A histidine on a short helix, beside a strand that runs into an acidic loop, marked the surface of rat beta-crystallin B2 examined here. The binder was a nanobody. Every structure and verdict below reflects how a structure prediction model saw the interface, and none was measured at the bench.

Target sequence: ASDHQTQAGKPQPLNPKIIIFEQENFQGHSHELSGPCPNLKETGMEKAGSVLVQAGPWVGYEQANCKGEQFVFEKGEYPRWDSWTSSRRTDSLSSLRPIKVDSQEHKIILYENPNFTGKKMEIVDDDVPSFHAHGYQEKVSSVRVQSGTWVGYQYPGYRGLQYLLEKGDYKDNSDFGAPHPQVQSVRRIRDMQWHQRGAFHPSS

Starting nanobody: QLQLVESGGGLVQAGGSMRLSCAASGTIAKMLMGWHRQAPGKQRELVAKISRKIKIEDDSVKGRFTISRDNTKNTVYLQMNSLKVEDTAVYYCAAEGPGEGENNYWGQGTQVTVSS

This is the structural model for those sequences.
Amino acid sequence: ASDHQTQAGKPQPLNPKIIIFEQENFQGHSHELSGPCPNLKETGMEKAGSVLVQAGPWVGYEQANCKGEQFVFEKGEYPRWDSWTSSRRTDSLSSLRPIKVDSQEHKIILYENPNFTGKKMEIVDDDVPSFHAHGYQEKVSSVRVQSGTWVGYQYPGYRGLQYLLEKGDYKDNSDFGAPHPQVQSVRRIRDMQWHQRGAFHPSS
Amino acid sequence: QLQLVESGGGLVQAGGSMRLSCAASGTIAKMLMGWHRQAPGKQRELVAKISRKIKIEDDSVKGRFTISRDNTKNTVYLQMNSLKVEDTAVYYCAAEGPGEGENNYWGQGTQVTVSS
Repeated sequence: ASDHQTQAGKPQPLNPKIIIFEQENFQGHSHELSGPCPNLKETGMEKAGSVLVQAGPWVGYEQANCKGEQFVFEKGEYPRWDSWTSSRRTDSLSSLRPIKVDSQEHKIILYENPNFTGKKMEIVDDDVPSFHAHGYQEKVSSVRVQSGTWVGYQYPGYRGLQYLLEKGDYKDNSDFGAPHPQVQSVRRIRDMQWHQRGAFHPSS
Repeated sequence: QLQLVESGGGLVQAGGSMRLSCAASGTIAKMLMGWHRQAPGKQRELVAKISRKIKIEDDSVKGRFTISRDNTKNTVYLQMNSLKVEDTAVYYCAAEGPGEGENNYWGQGTQVTVSS
């Protein structure tokens, strides 16, 4: 479509780049992407065995058209499927898109109930690996991302299902792709080297 | 060892505003600070908590109360607006040290009475 770079306010030459390999440890046939891909099968790729993010970040999805379980890919190496998902099933990676990064002050408000009601937790420029450690033990059913780009996690320590939270409003848990209103940690998207060869995983 | 002293309570008419202060005898910069209240015949309940960059506000006050802190004065505040008779309670300042899951330090409390 009209995805030419108008360049006002965008970093010069930061084009997203991700390489998907059909086998573990960056082996087998590979496919390089520099923009959204609503259906990876249409590129001829059968399975994702490993992923290399050269410029990101990206979000991958279990299903085509950016549906289903979400997998956040920041710059670095993902040598096996369990590098990007903590589910015990072999997941298909079926679609991908670059993440919309807002690099301003990071501010997020998490709410117990849908439609921005109930107990709330406001976080400014900080990662929170345990909501419980700060006295928030309730569900998270709605979220306002006022600035920045965030990743919510089902469990403490950035574990379990991942939910990308780009700038905007999420009136209920389905709006951020969560099957249940359970989010117990949240962190900022970062330019990072936390995924290295050898299946390093940030943990609690 | 850390002492917390509340002030600013008293009598106020419904619909009014009041600001409570909690002065600490030492640094509070790394502590989880909070306000709790206990109405007659009820259990003590959380009102709000604050740490360096995180605020938690309980739904019972429906956004009418705002917790804040001034680390240079080792003081935590509770701004209470649109007060209602049911806000009548003893208000306690609390502090949790790093690495603990319970409040470790409590003030003696300050009475807030909201008259109709």

Residues are numbered sequentially along each chain, without an antibody scheme, which makes that histidine the target's His134. Each mutant was built from and compared with the parent sequence, meaning the best design up to that point. The first parent was the starting nanobody, which the model could not place reliably on the target.

The mutant S51L+K55V ranked worse. Both swaps put hydrophobic side chains into CDR2, but the binder had no dependable position before or after, so contacts could not explain the result.

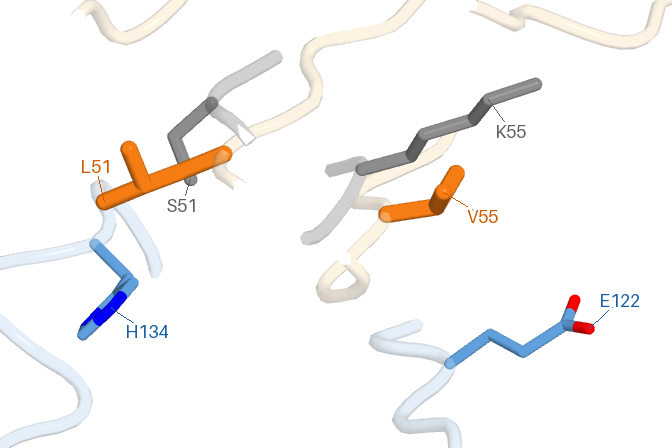
S51L and K55V with target Glu122 and His134; close-ups show old side chains in gray, new ones in orange and target residues in blue. Dashes in these pictures mark polar contacts in a single prediction; the text counts only contacts that most of the models share.

With L32I+K53R, predicted affinity rose, and this mutant became the parent sequence. A defined complex appeared, in which Ile32 of CDR1 rested against target His134. In CDR2, Arg53 lay against target Val124 and Asp125 and made a main-chain hydrogen bond with Val124. Arginine's broad, positively charged tip plausibly suited the acidic loop, although neither swap was tested alone.

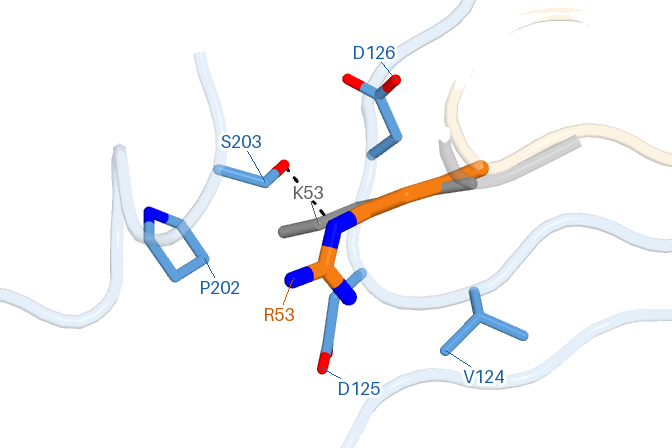
K53R with target Val124, Asp125 and Asp126.

K55F+G99W was predicted to be tolerated, with no gain to justify replacing the parent. Phe55 in CDR2 kept the backbone bond to target Glu122 and added packing against Glu122 and Val124. In CDR3, Trp99 leaned on target Ala133 but lacked the backbone bond that glycine had made there. Binder Arg53 gained a salt bridge to target Glu105 while binder Glu57 lost one to Lys120, so gains and losses may have cancelled.

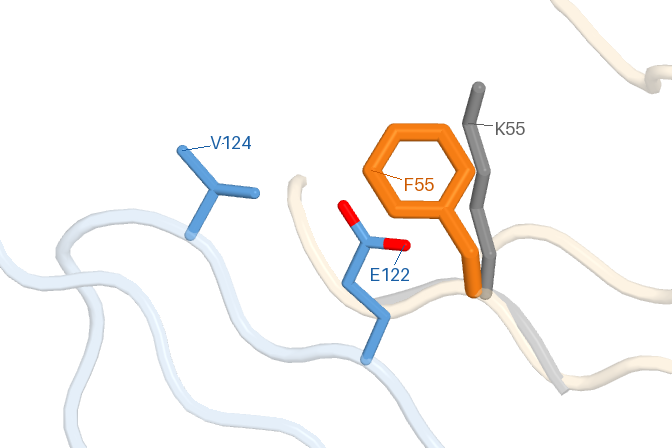
K55F with target Glu122 and Val124.

For I32H+I56E+G99M, predicted affinity fell sharply, and the model no longer settled on a complex. Ile56 of CDR2 had nestled among target Lys119, Met121, Gly135 and Tyr136, where burying a carboxylate would probably be costly. The other swaps altered residues that had met target His134 and Ala133, so the blame could not be assigned to one position.

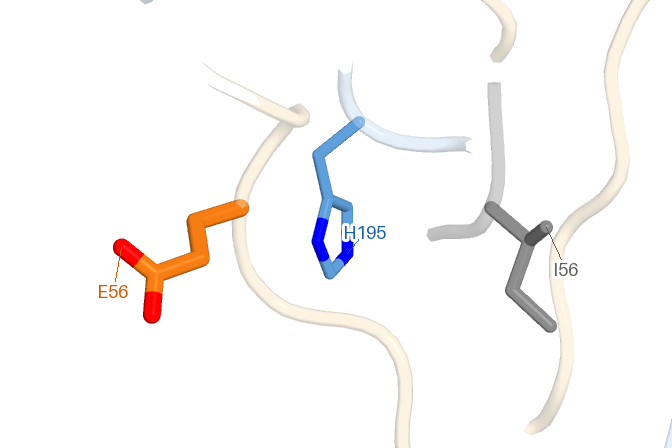
I56E with target His195, the old binder overlaid on the new pose.

E57Y+P98L+G101D ranked far better and was carried forward. Tyr57 in CDR2 gave up glutamate's salt bridge to target Lys120, kept the backbone bond, and lay across both Lys120 and Glu122. An aromatic ring can cover the carbon stems of these side chains without repelling either charge. In CDR3, Pro98 had only grazed target Ala133, whereas Leu98 reached His134; position 101 made no lasting contact in either form. Binder Arg52 and Arg53 also gained hydrogen bonds to the target backbone at Asp127 and Val124, respectively. The credit belonged to the swaps as a group.

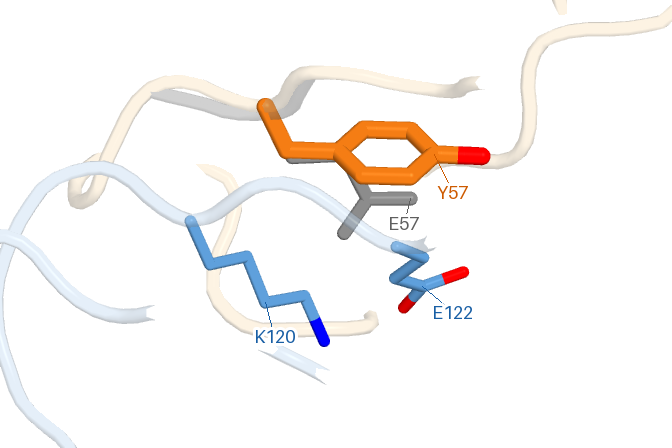
E57Y with target Lys120 and Glu122.

R52N+I56W+Y57K was predicted to be severely damaging and left the binder's placement uncertain. Asparagine could not reproduce the salt bridge from Arg52 to target Asp126. Tryptophan may have been too large for the niche that Ile56 had filled, and Lys57 would have brought a positive charge beside target Lys120. Any of these CDR2 changes could have contributed.

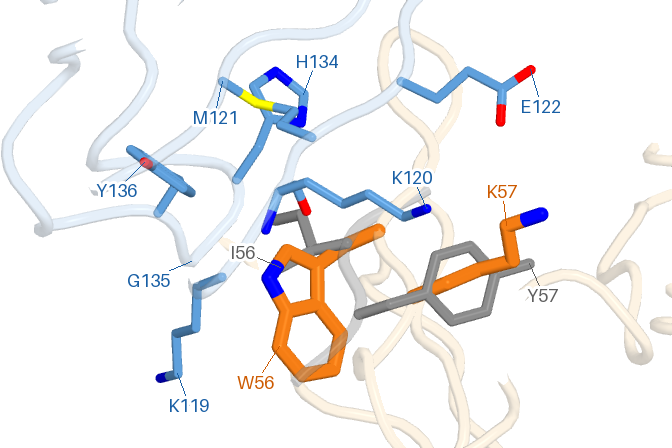
I56W and Y57K with target Lys119 through Glu122 and His134 through Tyr136.

Predicted affinity decreased steeply with S51T+Y57D+D58T, for which no trustworthy complex emerged. In the parent's CDR2, Ser51 had hydrogen-bonded to target His134, and threonine's extra methyl group might have crowded that contact. Asp57 replaced the ring lying on target Lys120 and Glu122 with a short acid. Binder Asp58 had only brushed target Lys119, making its loss a less obvious cause.

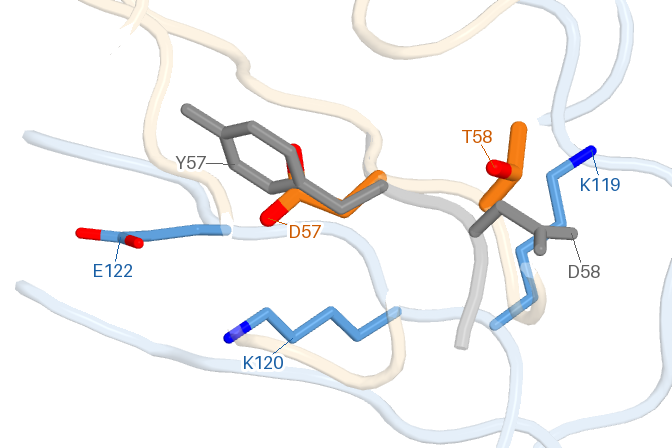
Y57D and D58T with target Lys119, Lys120 and Glu122.

The mutant S51H+K55L ranked far worse. Its contacts were largely intact: His51 still touched and hydrogen-bonded to target His134, and Leu55 kept the backbone bond to target Glu122 while adding packing there. Binder Leu98 did lose its hold on His134. A larger residue at 51 may have strained the fit around that ring, but the contacts did not account for so large a drop.

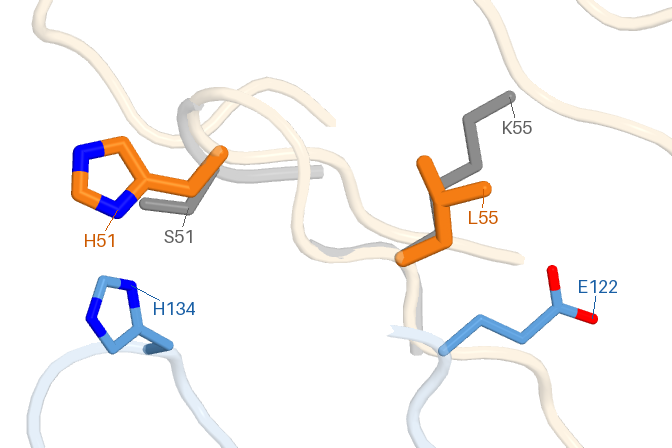
S51H and K55L with target Glu122 and His134.

With R53W+I54S+K55H, predicted affinity fell a long way, and the binder lost its defined position. Ile54 of CDR2 had sat in a largely hydrophobic patch formed by target Met121, Ile123, Val128 and His134, which a small polar serine would be expected to fill poorly. Its neighbors Arg53 and Lys55 had paired with the target strand at Val124 and Glu122. Replacing them also removed positive charge from an acidic neighborhood.

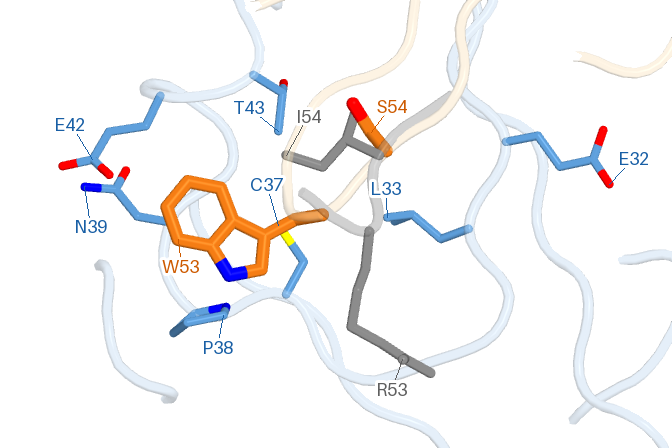
R53W and I54S with target residues including Glu32, Leu33, Pro38 and Glu42, the old binder overlaid on the new pose.

I32L+L98S left the ranking about level, and the parent sequence stayed. Leu32 met target His134 as isoleucine had, while Ser98 made no persistent contact. Framework Asp59 picked up a hydrogen bond to the backbone of target Gly118. Since Leu32 was the starting residue, the result hinted that K53R had mattered more than L32I, and it suggested that Leu98 was dispensable.

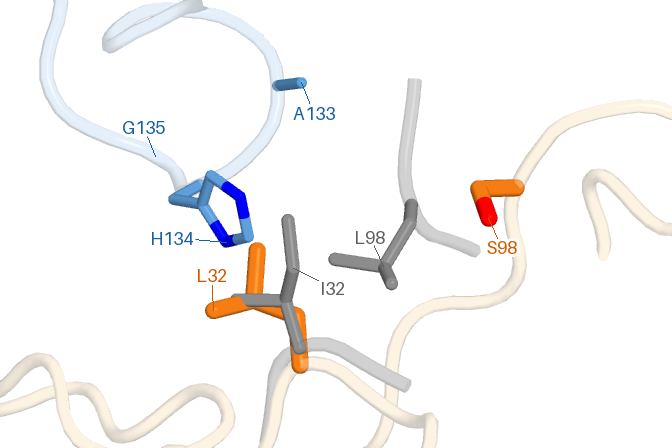
I32L and L98S with target Ala133, His134 and Gly135.

I54V+D101E was predicted to be tolerated but was not kept. The shorter Val54 still met target Met121, Ile123 and His134, though it no longer reached Val128, and Glu101 only skimmed target His132. Binder Ile32 and Leu98 left His134 as Ile56 moved onto it, among other small exchanges. A branched hydrophobic residue at 54 appeared sufficient even when one carbon smaller.

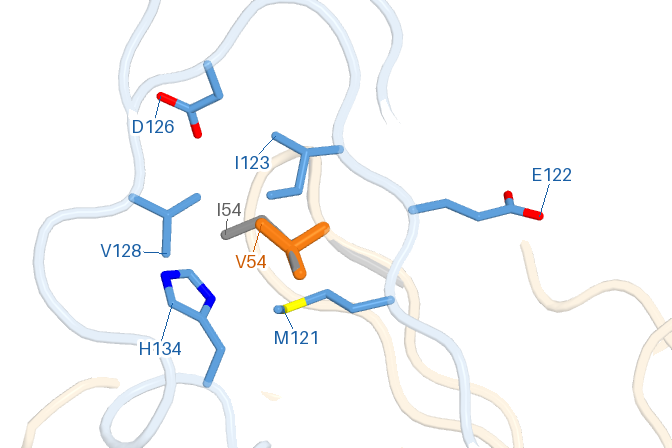
I54V with target Met121, Ile123, Val128 and His134.

I32F+Y57D brought a large decrease in predicted affinity. Phe32 still lay on target His134 and Asp57 retained the backbone bond to Lys120, but its carboxylate now sat close to that of target Glu122. Binder Ser51 lost its hydrogen bond to His134, and Arg52 lost its links to Asp126 and Asp127. New bonds from binder Lys49, Arg52 and Arg53 to the target backbone did not compensate. Charge repulsion would fit both mutants carrying Y57D, although the bulk of Phe32 may also have disturbed the site.

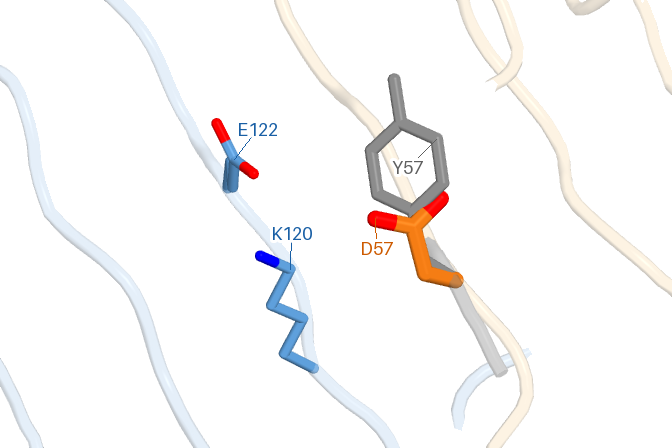
Y57D with target Lys120 and Glu122.

K30E+K55F+E100N was predicted to be advantageous and became the parent sequence. Phe55 preserved the backbone bond to target Glu122 and packed against that residue, which binder Tyr57 no longer did. Position 30 in CDR1 still had no stable contact, and Asn100 in CDR3 just grazed target His132. The contacts from binder Arg52 to Asp127 and from Leu98 to His134 faded. Phe55 made the clearest new contact, but the same swap had brought no gain alongside G99W, so its share remained uncertain.

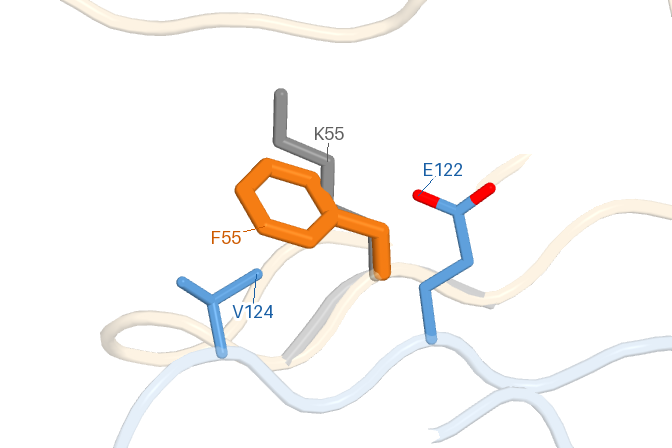
K55F alongside target Glu122 and Val124.

Predicted affinity held steady with Y57M+L98W, and the parent was retained. Met57 reproduced tyrosine's backbone bond and packing at target Lys120. Trp98 settled on target His134, which Leu98 had scarcely reached in this parent, while binder Phe55 lost its packing on Glu122. Position 57 apparently did not require a ring, since another sizeable uncharged residue could serve.

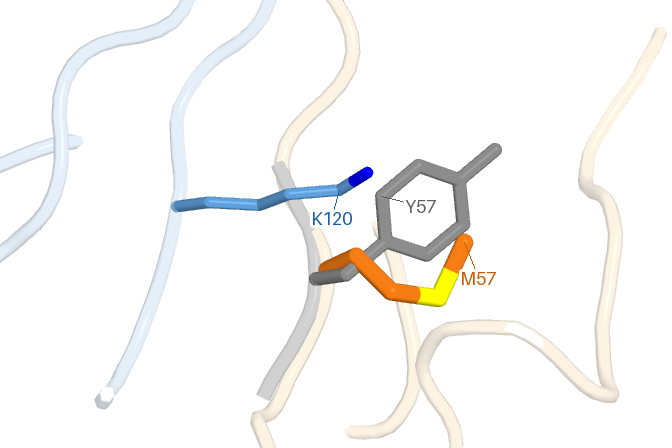
Y57M with target Lys120.

M31L+M33V+E96W ranked about the same as the parent sequence and was set aside. Neither the two CDR1 positions nor position 96 in CDR3 engaged the target consistently, before or after. Binder Leu46 gained contact with target Lys119, and binder Lys49 touched and hydrogen-bonded to Gly135, without evident benefit.

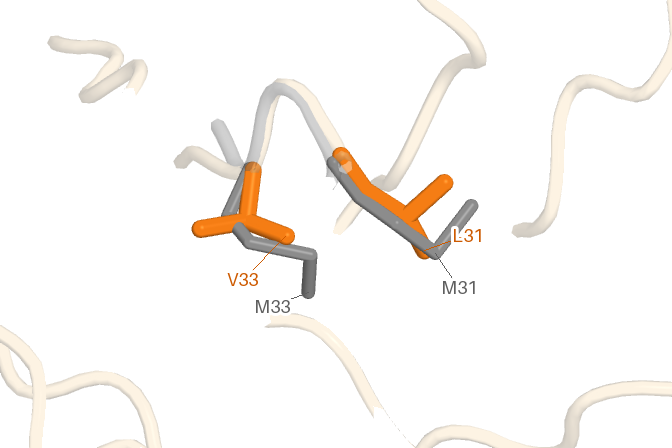
M31L and M33V, with no target residue near enough to be drawn.

G99N+N100S+D101T was predicted to be tolerated, leaving the parent in place. The backbone bond from Gly99 to target Ala133 disappeared, and none of the new CDR3 residues held a contact. Binder Arg52 regained its bond to the backbone of target Asp127, and Phe55 reached Val124. This stretch of CDR3 seemed peripheral, or at least easily compensated by CDR2.

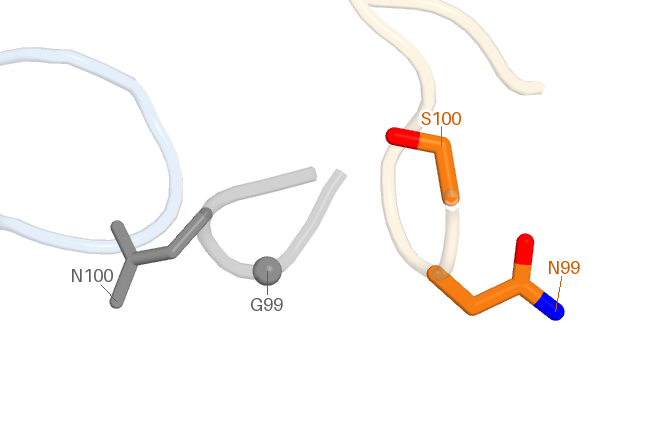
G99N and N100S, the old binder overlaid on the new pose, with no target residue near enough to be drawn.

F55D+G99I ranked far worse. The binder moved to a different pose, with Asp55 forming a salt bridge to target Lys67 and Ile99 resting on target Asp169. Their former backbone bonds to Glu122 and Ala133 were gone. In the parent's pose, Asp55 would have faced target Glu122, so repulsion was a plausible cause, especially as position 99 had accepted tryptophan and asparagine in other mutants.

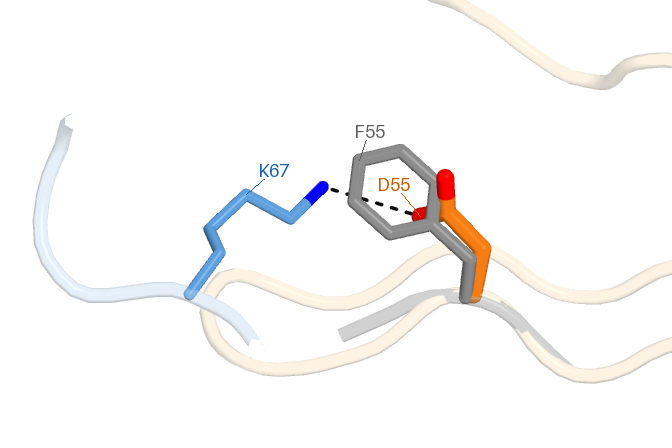
F55D with target Lys67, the old binder overlaid on the new pose.

The best design overall was the one produced by K30E+K55F+E100N, which also carried L32I+K53R and E57Y+P98L+G101D. It ranked far better than the starting nanobody and had a confidently predicted interface.

Final nanobody: QLQLVESGGGLVQAGGSMRLSCAASGTIAEMIMGWHRQAPGKQRELVAKISRRIFIYDDSVKGRFTISRDNTKNTVYLQMNSLKVEDTAVYYCAAEGLGNDENNYWGQGTQVTVSS

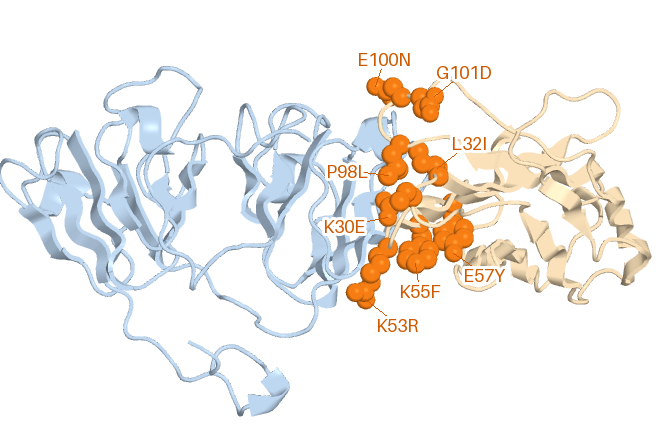
The final complex, with the target in pale blue, the binder in pale orange and side chains that differ from the start as orange spheres.

The predictions favored a binder whose CDR2 ran along the target strand, with the backbones of positions 53, 55 and 57 bonded to target Val124, Glu122 and Lys120. Between these, branched hydrophobic residues carried much of the packing: isoleucine or valine at 54 against target Met121, Ile123 and His134, and isoleucine at 56 against Met121 and Tyr136. Sizeable uncharged residues suited the alternating positions, with phenylalanine at 55 and tyrosine or methionine at 57. Arginines matched the acidic end of the site, binder Arg52 pairing with Asp126 and Arg53 with Glu105 and Asp125.

Around target His134, the favored partners were a small hydrogen-bonding serine at 51 and isoleucine or leucine at 32. Framework Asp59 and Lys62 added bonds to the target backbone at Gly118 and Phe116, while CDR3 positions 98 to 101 accepted considerable variety.

Because swaps always came in groups, the cautions remained inferences. The predictions argued most consistently against aspartate at 55 or 57, next to target Glu122. They also disfavored designs with a larger residue at 51, a ring at 32, serine at 54, charge or great bulk at 56, lysine at 57, or the loss of Arg52 or Arg53 to an uncharged residue.